A tyrosine on one of the target's helices marked the site examined here, flanked by nonpolar side chains, with methionine-bearing strands nearby. The target was a phage tail assembly protein from Rhodopseudomonas, possibly a single domain of it, and the binder was a nanobody of 122 residues.

Target sequence: MAEFTRDPDGSRTRMLIKPIEGHGETVIKAIRLRPPRYRDILANGDPTQLIVMDGAALPQTDMGTVGKYIAALSLDAAGGDKVDPGLLEQLDYRDALALTDAVADFFSAASRSATPPPTN

Starting nanobody: EVQLQASGGGLVQAGGSLRLSCAASGSLYRIFFSAWYRQSPGKERELVAKSFLGKLTYADSVKGRFTISNDAAKNTVDLQMNSLKPEDTAVYYCNAVMARYGGRASDAPEVWGQGTQVTVSS

Predicted complex (target, then binder):
């Protein structure tokens, strides 16, 4: 079961498990993350950070940075309108996790498939 | 499997402070989302504070008095509670979505800690 789709234009689309309510009683059933532009990367940086644990550098997703990308990149897939960041508080956590993976996918060398985990 | 162990509850006088902490087992887990809930007798469990997509959200009744935080180095989800009132009396539950390093976020399970009693006397 795919957590998101990679769209032909480079976007990533998530069909929401739990639709969220938009302004004016509209319903958002799917979120499309547009590809980040240079300006987005200058503003927010790379969501993957290295932490030192037991003497090794391990990659870790920075949820503050991921949150900034989700806020900046989210469109209502139905009409392409930007989603008001305040509405994203309604996301089911599983949808939020899928969007987290989609953001990471923009920055992964293996972005055409699941990001390989560091193995212990 | 990952587990959360809660501590810091107890009896305190009104106006006092407590710090609740939930520790995640092991050093190989990361926290994606976290929250504290509470439940008073006869009432439904309610959200007190959450950290979600980098944003902190608080129930109106606790704003300015409670602070949620995560300590990645210690793998804890903490709730600092100041200016406590008798109506804050409840069982408090921590909740997190967490996974091992290197796993997909989408595979991260939701994990609950055991409840810890907070009692605020007048």
């Amino acid at each position: 079961m795919a957590e998101f789709t990679r769209d032909p234009d480079g976007s990533r689309t998530r069909m929401l498990i739990k639709p969220i309510e938009g302004h004016g009683e509209t319903v958002i059933k799917a979120i499309r993350l547009r590809p980040p532009r240079y300006r987005d990367i200058l503003a927010n940086g790379d969501p993957t950070q290295l932490i030192v644990m037991d003497g090794a550098a391990l990659p870790q997703t920075d949820m503050g940075t991921v949150g900034k990308y989700i806020a900046a990149l989210s469109l209502d897939a139905a009409g392409g309108d930007k989603v008001d960041p305040g509405l994203l508080e309604q996301l089911d956590y599983r949808d939020a996790l899928a969007l987290t993976d989609a953001v990471a996918d923009f920055f992964s060398a293996a972005s055409r498939s699941a990001t390989p985990p560091p193995t212990n | 499997e990952v587990q959360l162990q809660a501590s810091g509850g107890g009896l305190v006088q009104a106006g006092g402070s407590l710090r609740l902490s939930c520790a995640a087992s092991g050093s190989l887990y990361r926290i994606f989302f976290s929250a504290w809930y509470r439940q008073s007798p006869g009432k439904e469990r309610e959200l007190v504070a959450k950290s979600f997509l980098g944003k902190l959200t608080y129930a109106d009744s606790v704003k300015g008095r409670f602070t949620i935080s995560n300590d990645a180095a210690k793998n804890t989800v903490d709730l600092q509670m100041n200016s406590l009132k008798p109506e804050d009396t409840a069982v408090y539950y921590c909740n997190a979505v967490m996974a091992r390093y290197g796993g997909r976020a989408s595979d991260a399970p939701e994990v609950w800690g055991q409840g810890t009693q907070v009692t605020v006397s007048s």

No binding was measured; every structure and outcome below was computed. Residues are numbered sequentially along each chain, without an antibody numbering scheme. Each mutant was built from and compared with the reference, the best design up to that point, which was initially the starting nanobody.

## Mutant 1: K55R

The binder's K55, in CDR2, had no lasting contact with the target. With arginine there, the design ranked about level with the reference, which was kept. R55 only brushed target P85 and E89, so the swap preserved the charge and apparently added little.

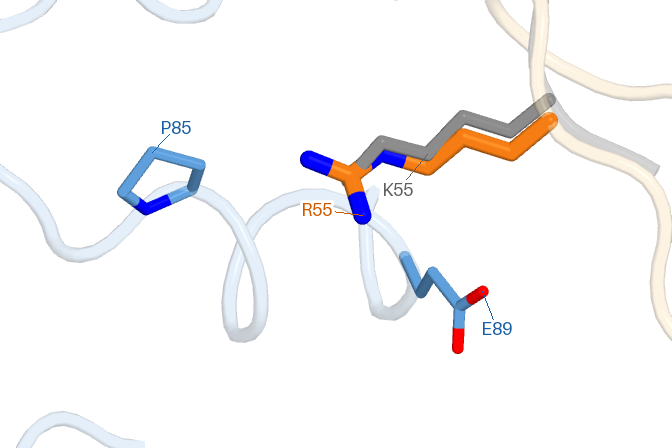
K55R beside target P85 and E89, with the old side chain in gray, the new one in orange and target residues in blue. The close-ups each come from a single predicted structure, whose polar contacts are dashed; only those that persist from model to model count as bonds in the text.

## Mutant 2: S27N

S27, in the binder's CDR1, likewise made no persistent contact. Asparagine left predicted affinity essentially unchanged and was not retained. Its longer polar side chain grazed target M53, probably too lightly to matter.

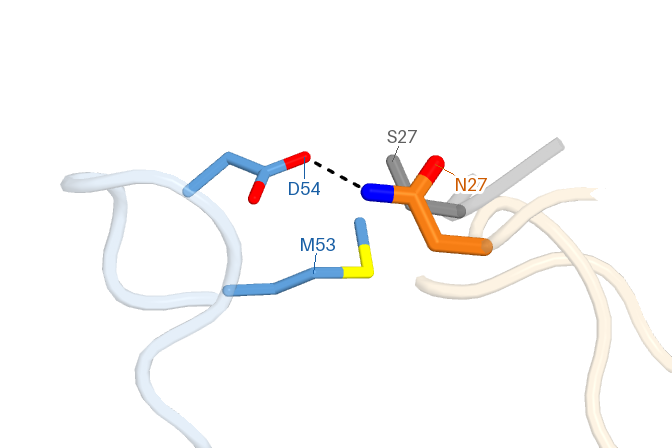
S27N with target M53 and D54.

## Mutant 3: E110R

The binder's CDR3 glutamate E110 rested against target Y93. Reversing its charge made no appreciable difference to the ranking, and glutamate stayed. R110 leaned on the same tyrosine, suggesting that this contact depended little on the sign of the charge.

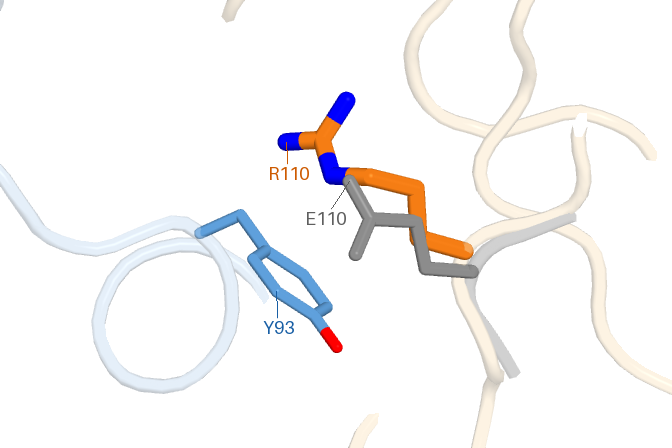
E110R with target Y93.

## Mutant 4: F32L

In CDR1, the binder's F32 lay against M63 and L97, both on target helices. Its replacement by leucine was expected to enhance affinity, and the mutant became the reference. L32 kept only the M63 contact, while binder R30 gained a hydrogen bond to target Q60. A smaller nonpolar side chain may have let the loop settle more favorably, outweighing the loss of L97.

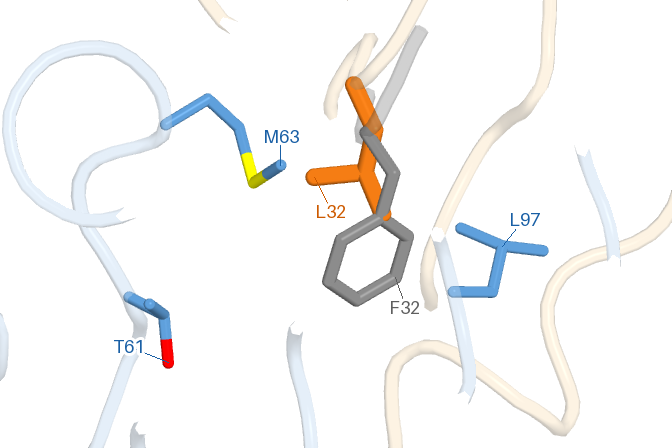
F32L with target T61, M63 and L97.

## Mutant 5: Y101R

The binder's Y101, in CDR3, covered I51, M53 and Q60 on the target's strands. The arginine mutant ranked much like the reference and was set aside. R101 retained M53, gave up I51 and hydrogen-bonded to Q60, so a polar gain may have offset the lost aromatic packing.

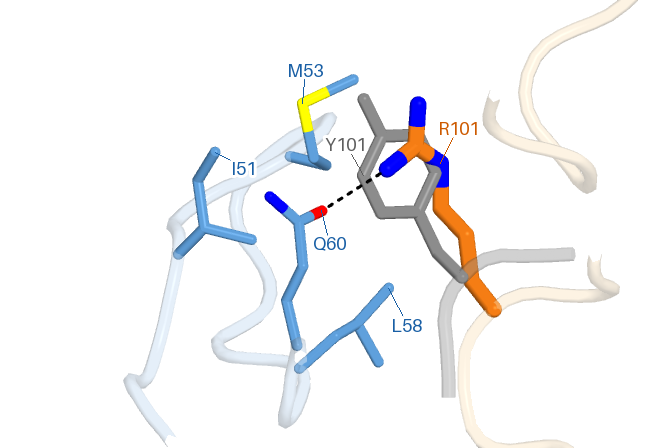
Y101R with target I51, M53, L58 and Q60.

## Mutant 6: G54S

G54, in the binder's CDR2, only skimmed target M63 and G64. Serine had no clear effect on predicted affinity, so glycine remained. S54 formed a hydrogen bond to the M63 backbone, and binder F52 reached target E89. These added contacts did not explain the flat result.

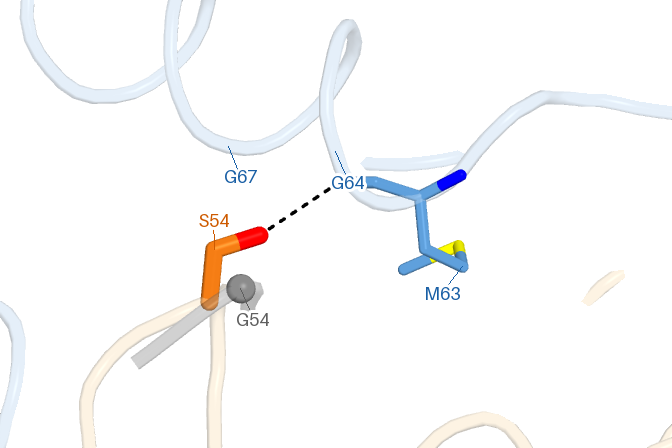
G54S with target M63, G64 and G67.

## Mutant 7: L53H

The neighboring binder residue, L53, sat against A96 on a target helix. Histidine in its place was expected to reduce affinity and was discarded. H53 touched more of the target, meeting G67, I70 and A96 and hydrogen-bonding to T100, but the bond from binder R30 to target Q60 disappeared. Placing a polar ring in largely nonpolar surroundings may have cost more than the new contacts returned.

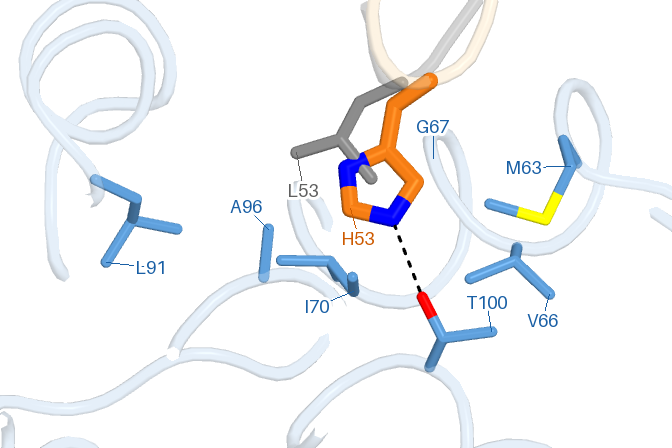
L53H with target M63, V66, G67, I70, L91, A96 and T100.

## Mutant 8: Y101D

Here aspartate replaced the binder's Y101, which packed against target I51, M53 and Q60. The mutant ranked lower, leaving the reference in place. The aspartate made only glancing contact with target L58 and P59. Although binder L53 gained target I70, binder R30 lost its hydrogen bond to the T61 backbone and binder E110 left Y93. A short, charged side chain probably could neither cover the strands nor reach a polar partner.

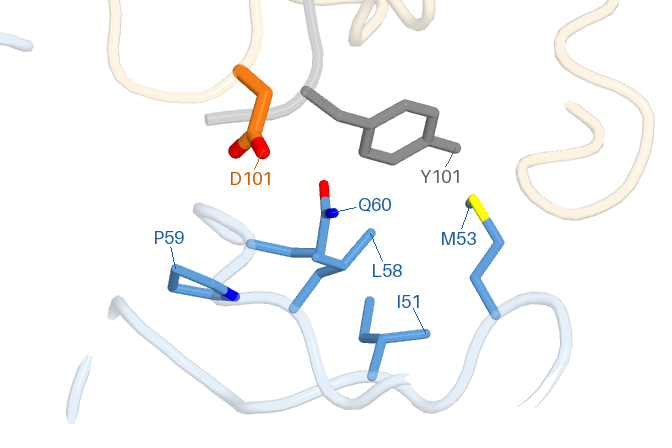
Y101D with target I51, M53, L58, P59 and Q60.

## Mutant 9: F52L

The ring of the binder's F52, in CDR2, met target L91, Y93 and A96. Leucine was expected to reduce affinity, and phenylalanine was kept. L52 no longer reached L91, and binder F33 came away from target M63, A96 and L97. New contacts from binder L32 to L97, L53 to I70 and E110 to Y93 evidently did not compensate. The ring may therefore have both filled its own space and positioned F33.

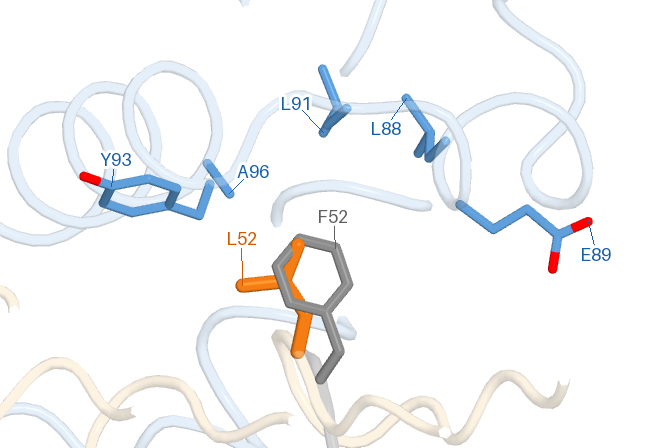
F52L with target L88, E89, L91, Y93 and A96.

## Mutant 10: L32I

The binder's L32, which rested on target M63, was exchanged for its isomer isoleucine. The ranking hardly moved, and leucine stayed. I32 made the same contact, suggesting that size and nonpolar character mattered more here than branching.

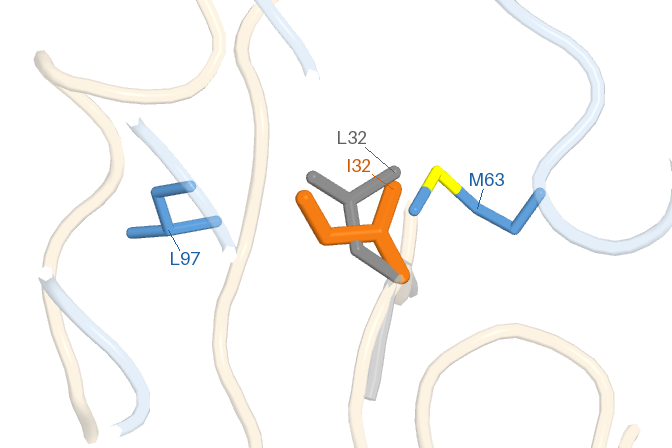
L32I with target M63 and L97.

## Mutant 11: R30Q

R30, in the binder's CDR1, lay along target Q60 and hydrogen-bonded to both that residue and the T61 backbone. With glutamine the design ranked higher and became the reference. Q30 kept the backbone bond and packed against T61 in place of Q60. Binder Y101 gained target L58 and a hydrogen bond to Q60, and binder L53 gained I70, while a contact between binder K55 and target E89 was lost. The shorter, neutral side chain plausibly preserved the useful bond while freeing Q60 for CDR3.

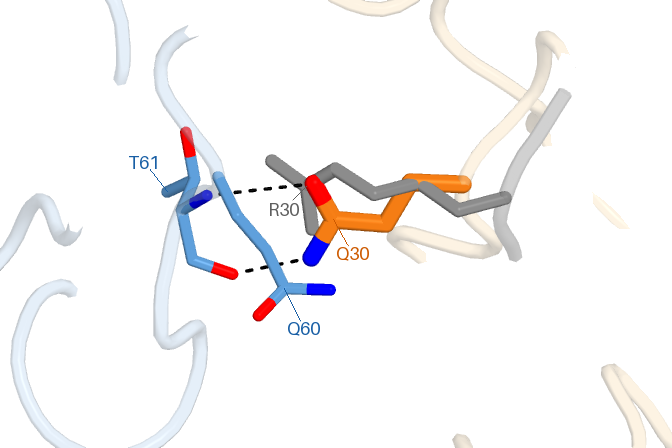
R30Q with target Q60 and T61.

## Mutant 12: S27T

In this reference, the binder's S27 lay just within reach of target M53. Threonine gave about the same predicted affinity and was not adopted. Its extra methyl group left the contact as marginal as before.

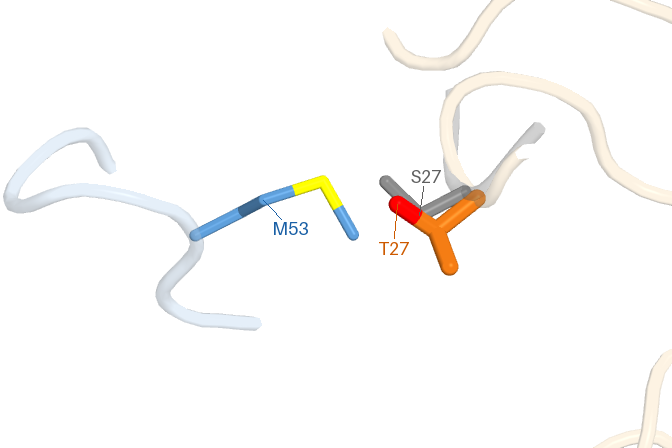
S27T with target M53.

## Mutant 13: S27V

Valine next replaced the same binder serine, with its faint contact to target M53. This mutant ranked alongside the reference, which stood. V27 also only grazed the methionine. With asparagine, threonine and valine all neutral, the position seemed too peripheral for polarity to matter.

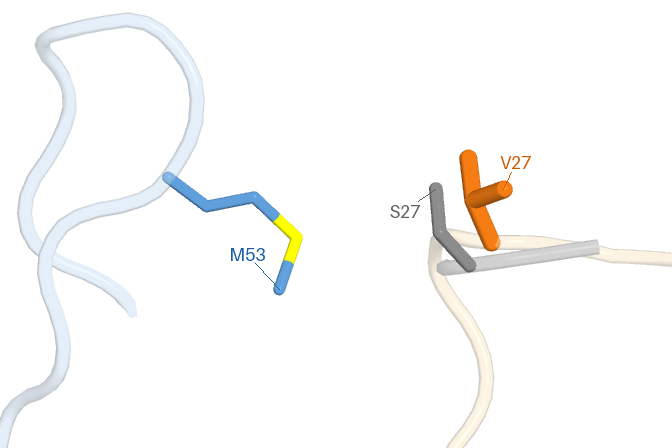
S27V with target M53.

## Mutant 14: L32S

Serine was substituted for the binder's L32, which packed against target M63. The mutation was expected to reduce affinity greatly and was rejected. S32 scarcely reached M63, binder Q30 lost both its packing and its backbone bond at T61, and binder F33 left Y93. Hydrogen bonds appeared from Q30 to target Q60 and from binder E110 to Y93. Since phenylalanine, leucine and isoleucine all did better, nonpolar bulk against M63 probably held CDR1 in register.

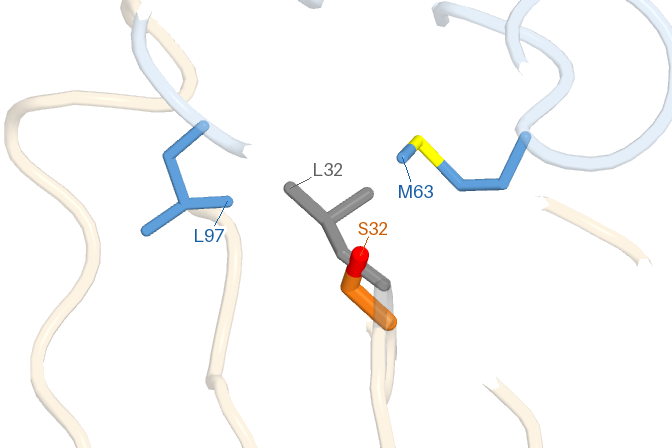
L32S with target M63 and L97.

## Mutant 15: Q30I

The binder's Q30, which packed against target T61 and hydrogen-bonded to its backbone, was changed to isoleucine. The result ranked lower, so glutamine remained. I30 rested on target Q60 instead, and binder Y101 lost its hydrogen bond to that residue. Unlike arginine or glutamine, isoleucine has no side-chain donor to offer the T61 backbone, which likely contributed to the decline.

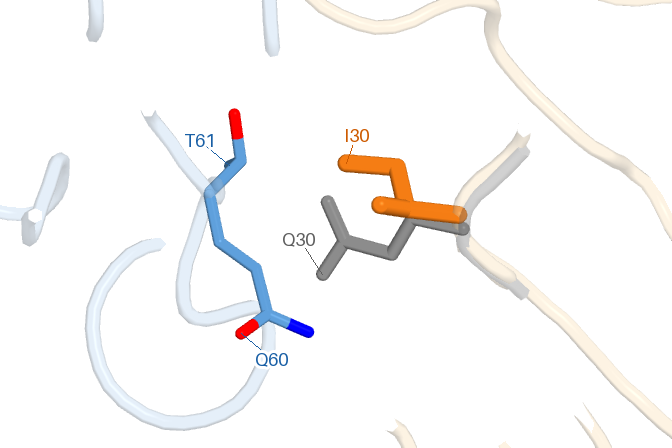
Q30I with target Q60 and T61.

## Mutant 16: Y101R

Arginine was tried again at the binder's Y101, which now contacted target I51, M53, L58 and Q60 and hydrogen-bonded to Q60. In this background the mutation was expected to enhance affinity, and it was carried forward. R101 lay along L58 and P59, hydrogen-bonding to Q60 and the P59 backbone. Binder S27 settled against M53, and the binder's framework residue A72 against Q60. The same mutation had been neutral while position 30 held arginine, so R30Q may have relieved crowding or charge repulsion near Q60.

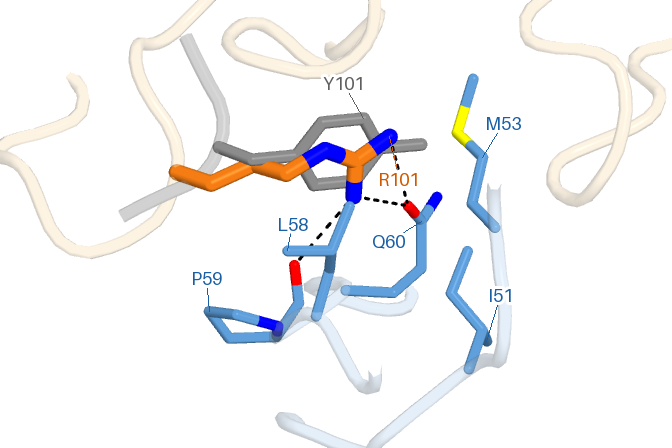
Y101R with target I51, M53, L58, P59 and Q60.

## Mutant 17: F33L

F33, in the binder's CDR1, spanned target M63, Y93, A96 and L97. The leucine mutant ranked about the same, and the reference was retained. L33 made only faint contact with Y93, but binder F52 moved onto M63 and L97, and binder L53 onto M63. In turn, F52 lost target L91, L53 lost A96 and binder V97 lost L97. The neighbors seemed to repack well enough to cover for the missing ring.

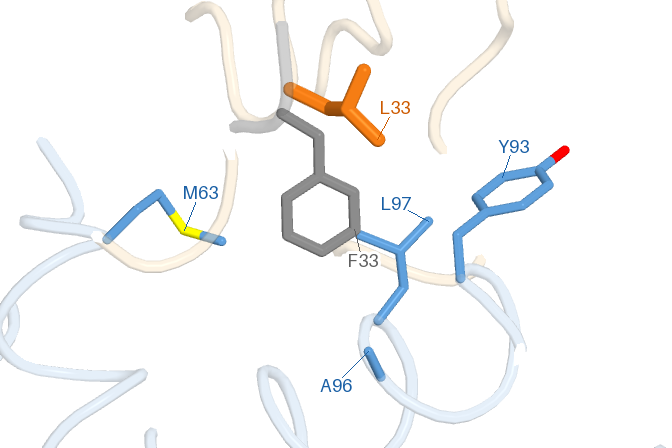
F33L with target M63, Y93, A96 and L97.

## The resulting design

The best design overall was mutant 16, carrying F32L, R30Q and Y101R. It ranked far higher than the starting nanobody, and its interface was predicted with confidence.

Final nanobody: EVQLQASGGGLVQAGGSLRLSCAASGSLYQILFSAWYRQSPGKERELVAKSFLGKLTYADSVKGRFTISNDAAKNTVDLQMNSLKPEDTAVYYCNAVMARRGGRASDAPEVWGQGTQVTVSS

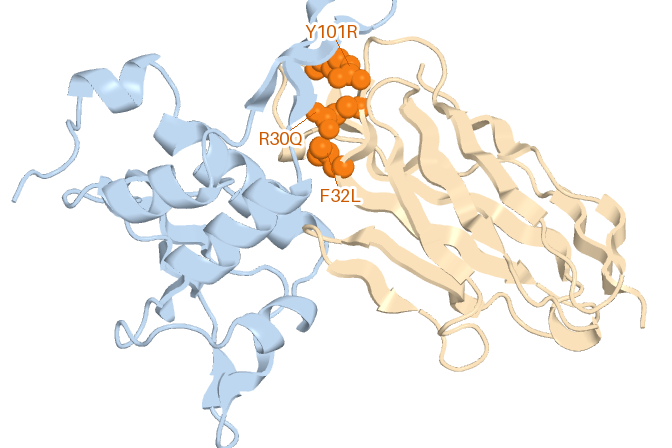
The final complex, with the target in pale blue, the binder in pale orange and side chains that differ from the start as orange spheres.

## What the predictions favored

On the target's helical patch around M63, Y93, A96 and L97, the predictions favored nonpolar side chains: leucine or isoleucine at binder position 32, phenylalanine at 52 and leucine at 53. Position 33 made broad contact as phenylalanine but tolerated leucine. Along the target's strand from P59 to T61, they favored side chains able to donate hydrogen bonds to the backbone: glutamine at binder position 30 and, with that in place, arginine at 101.

The binder's CDR3 also contacted target Y93 and L97 through V97, hydrogen-bonded to target D101 through A105 and S106, and formed a salt bridge to target E3 through R104. These binder positions were never varied, so their preferences remained unknown. Positions 27, 54, 55 and 110 were indifferent to the mutations tried.

The changes to avoid, by these predictions, were above all a small polar residue at binder position 32, and also leucine at 52, histidine at 53, isoleucine at 30 and aspartate at 101.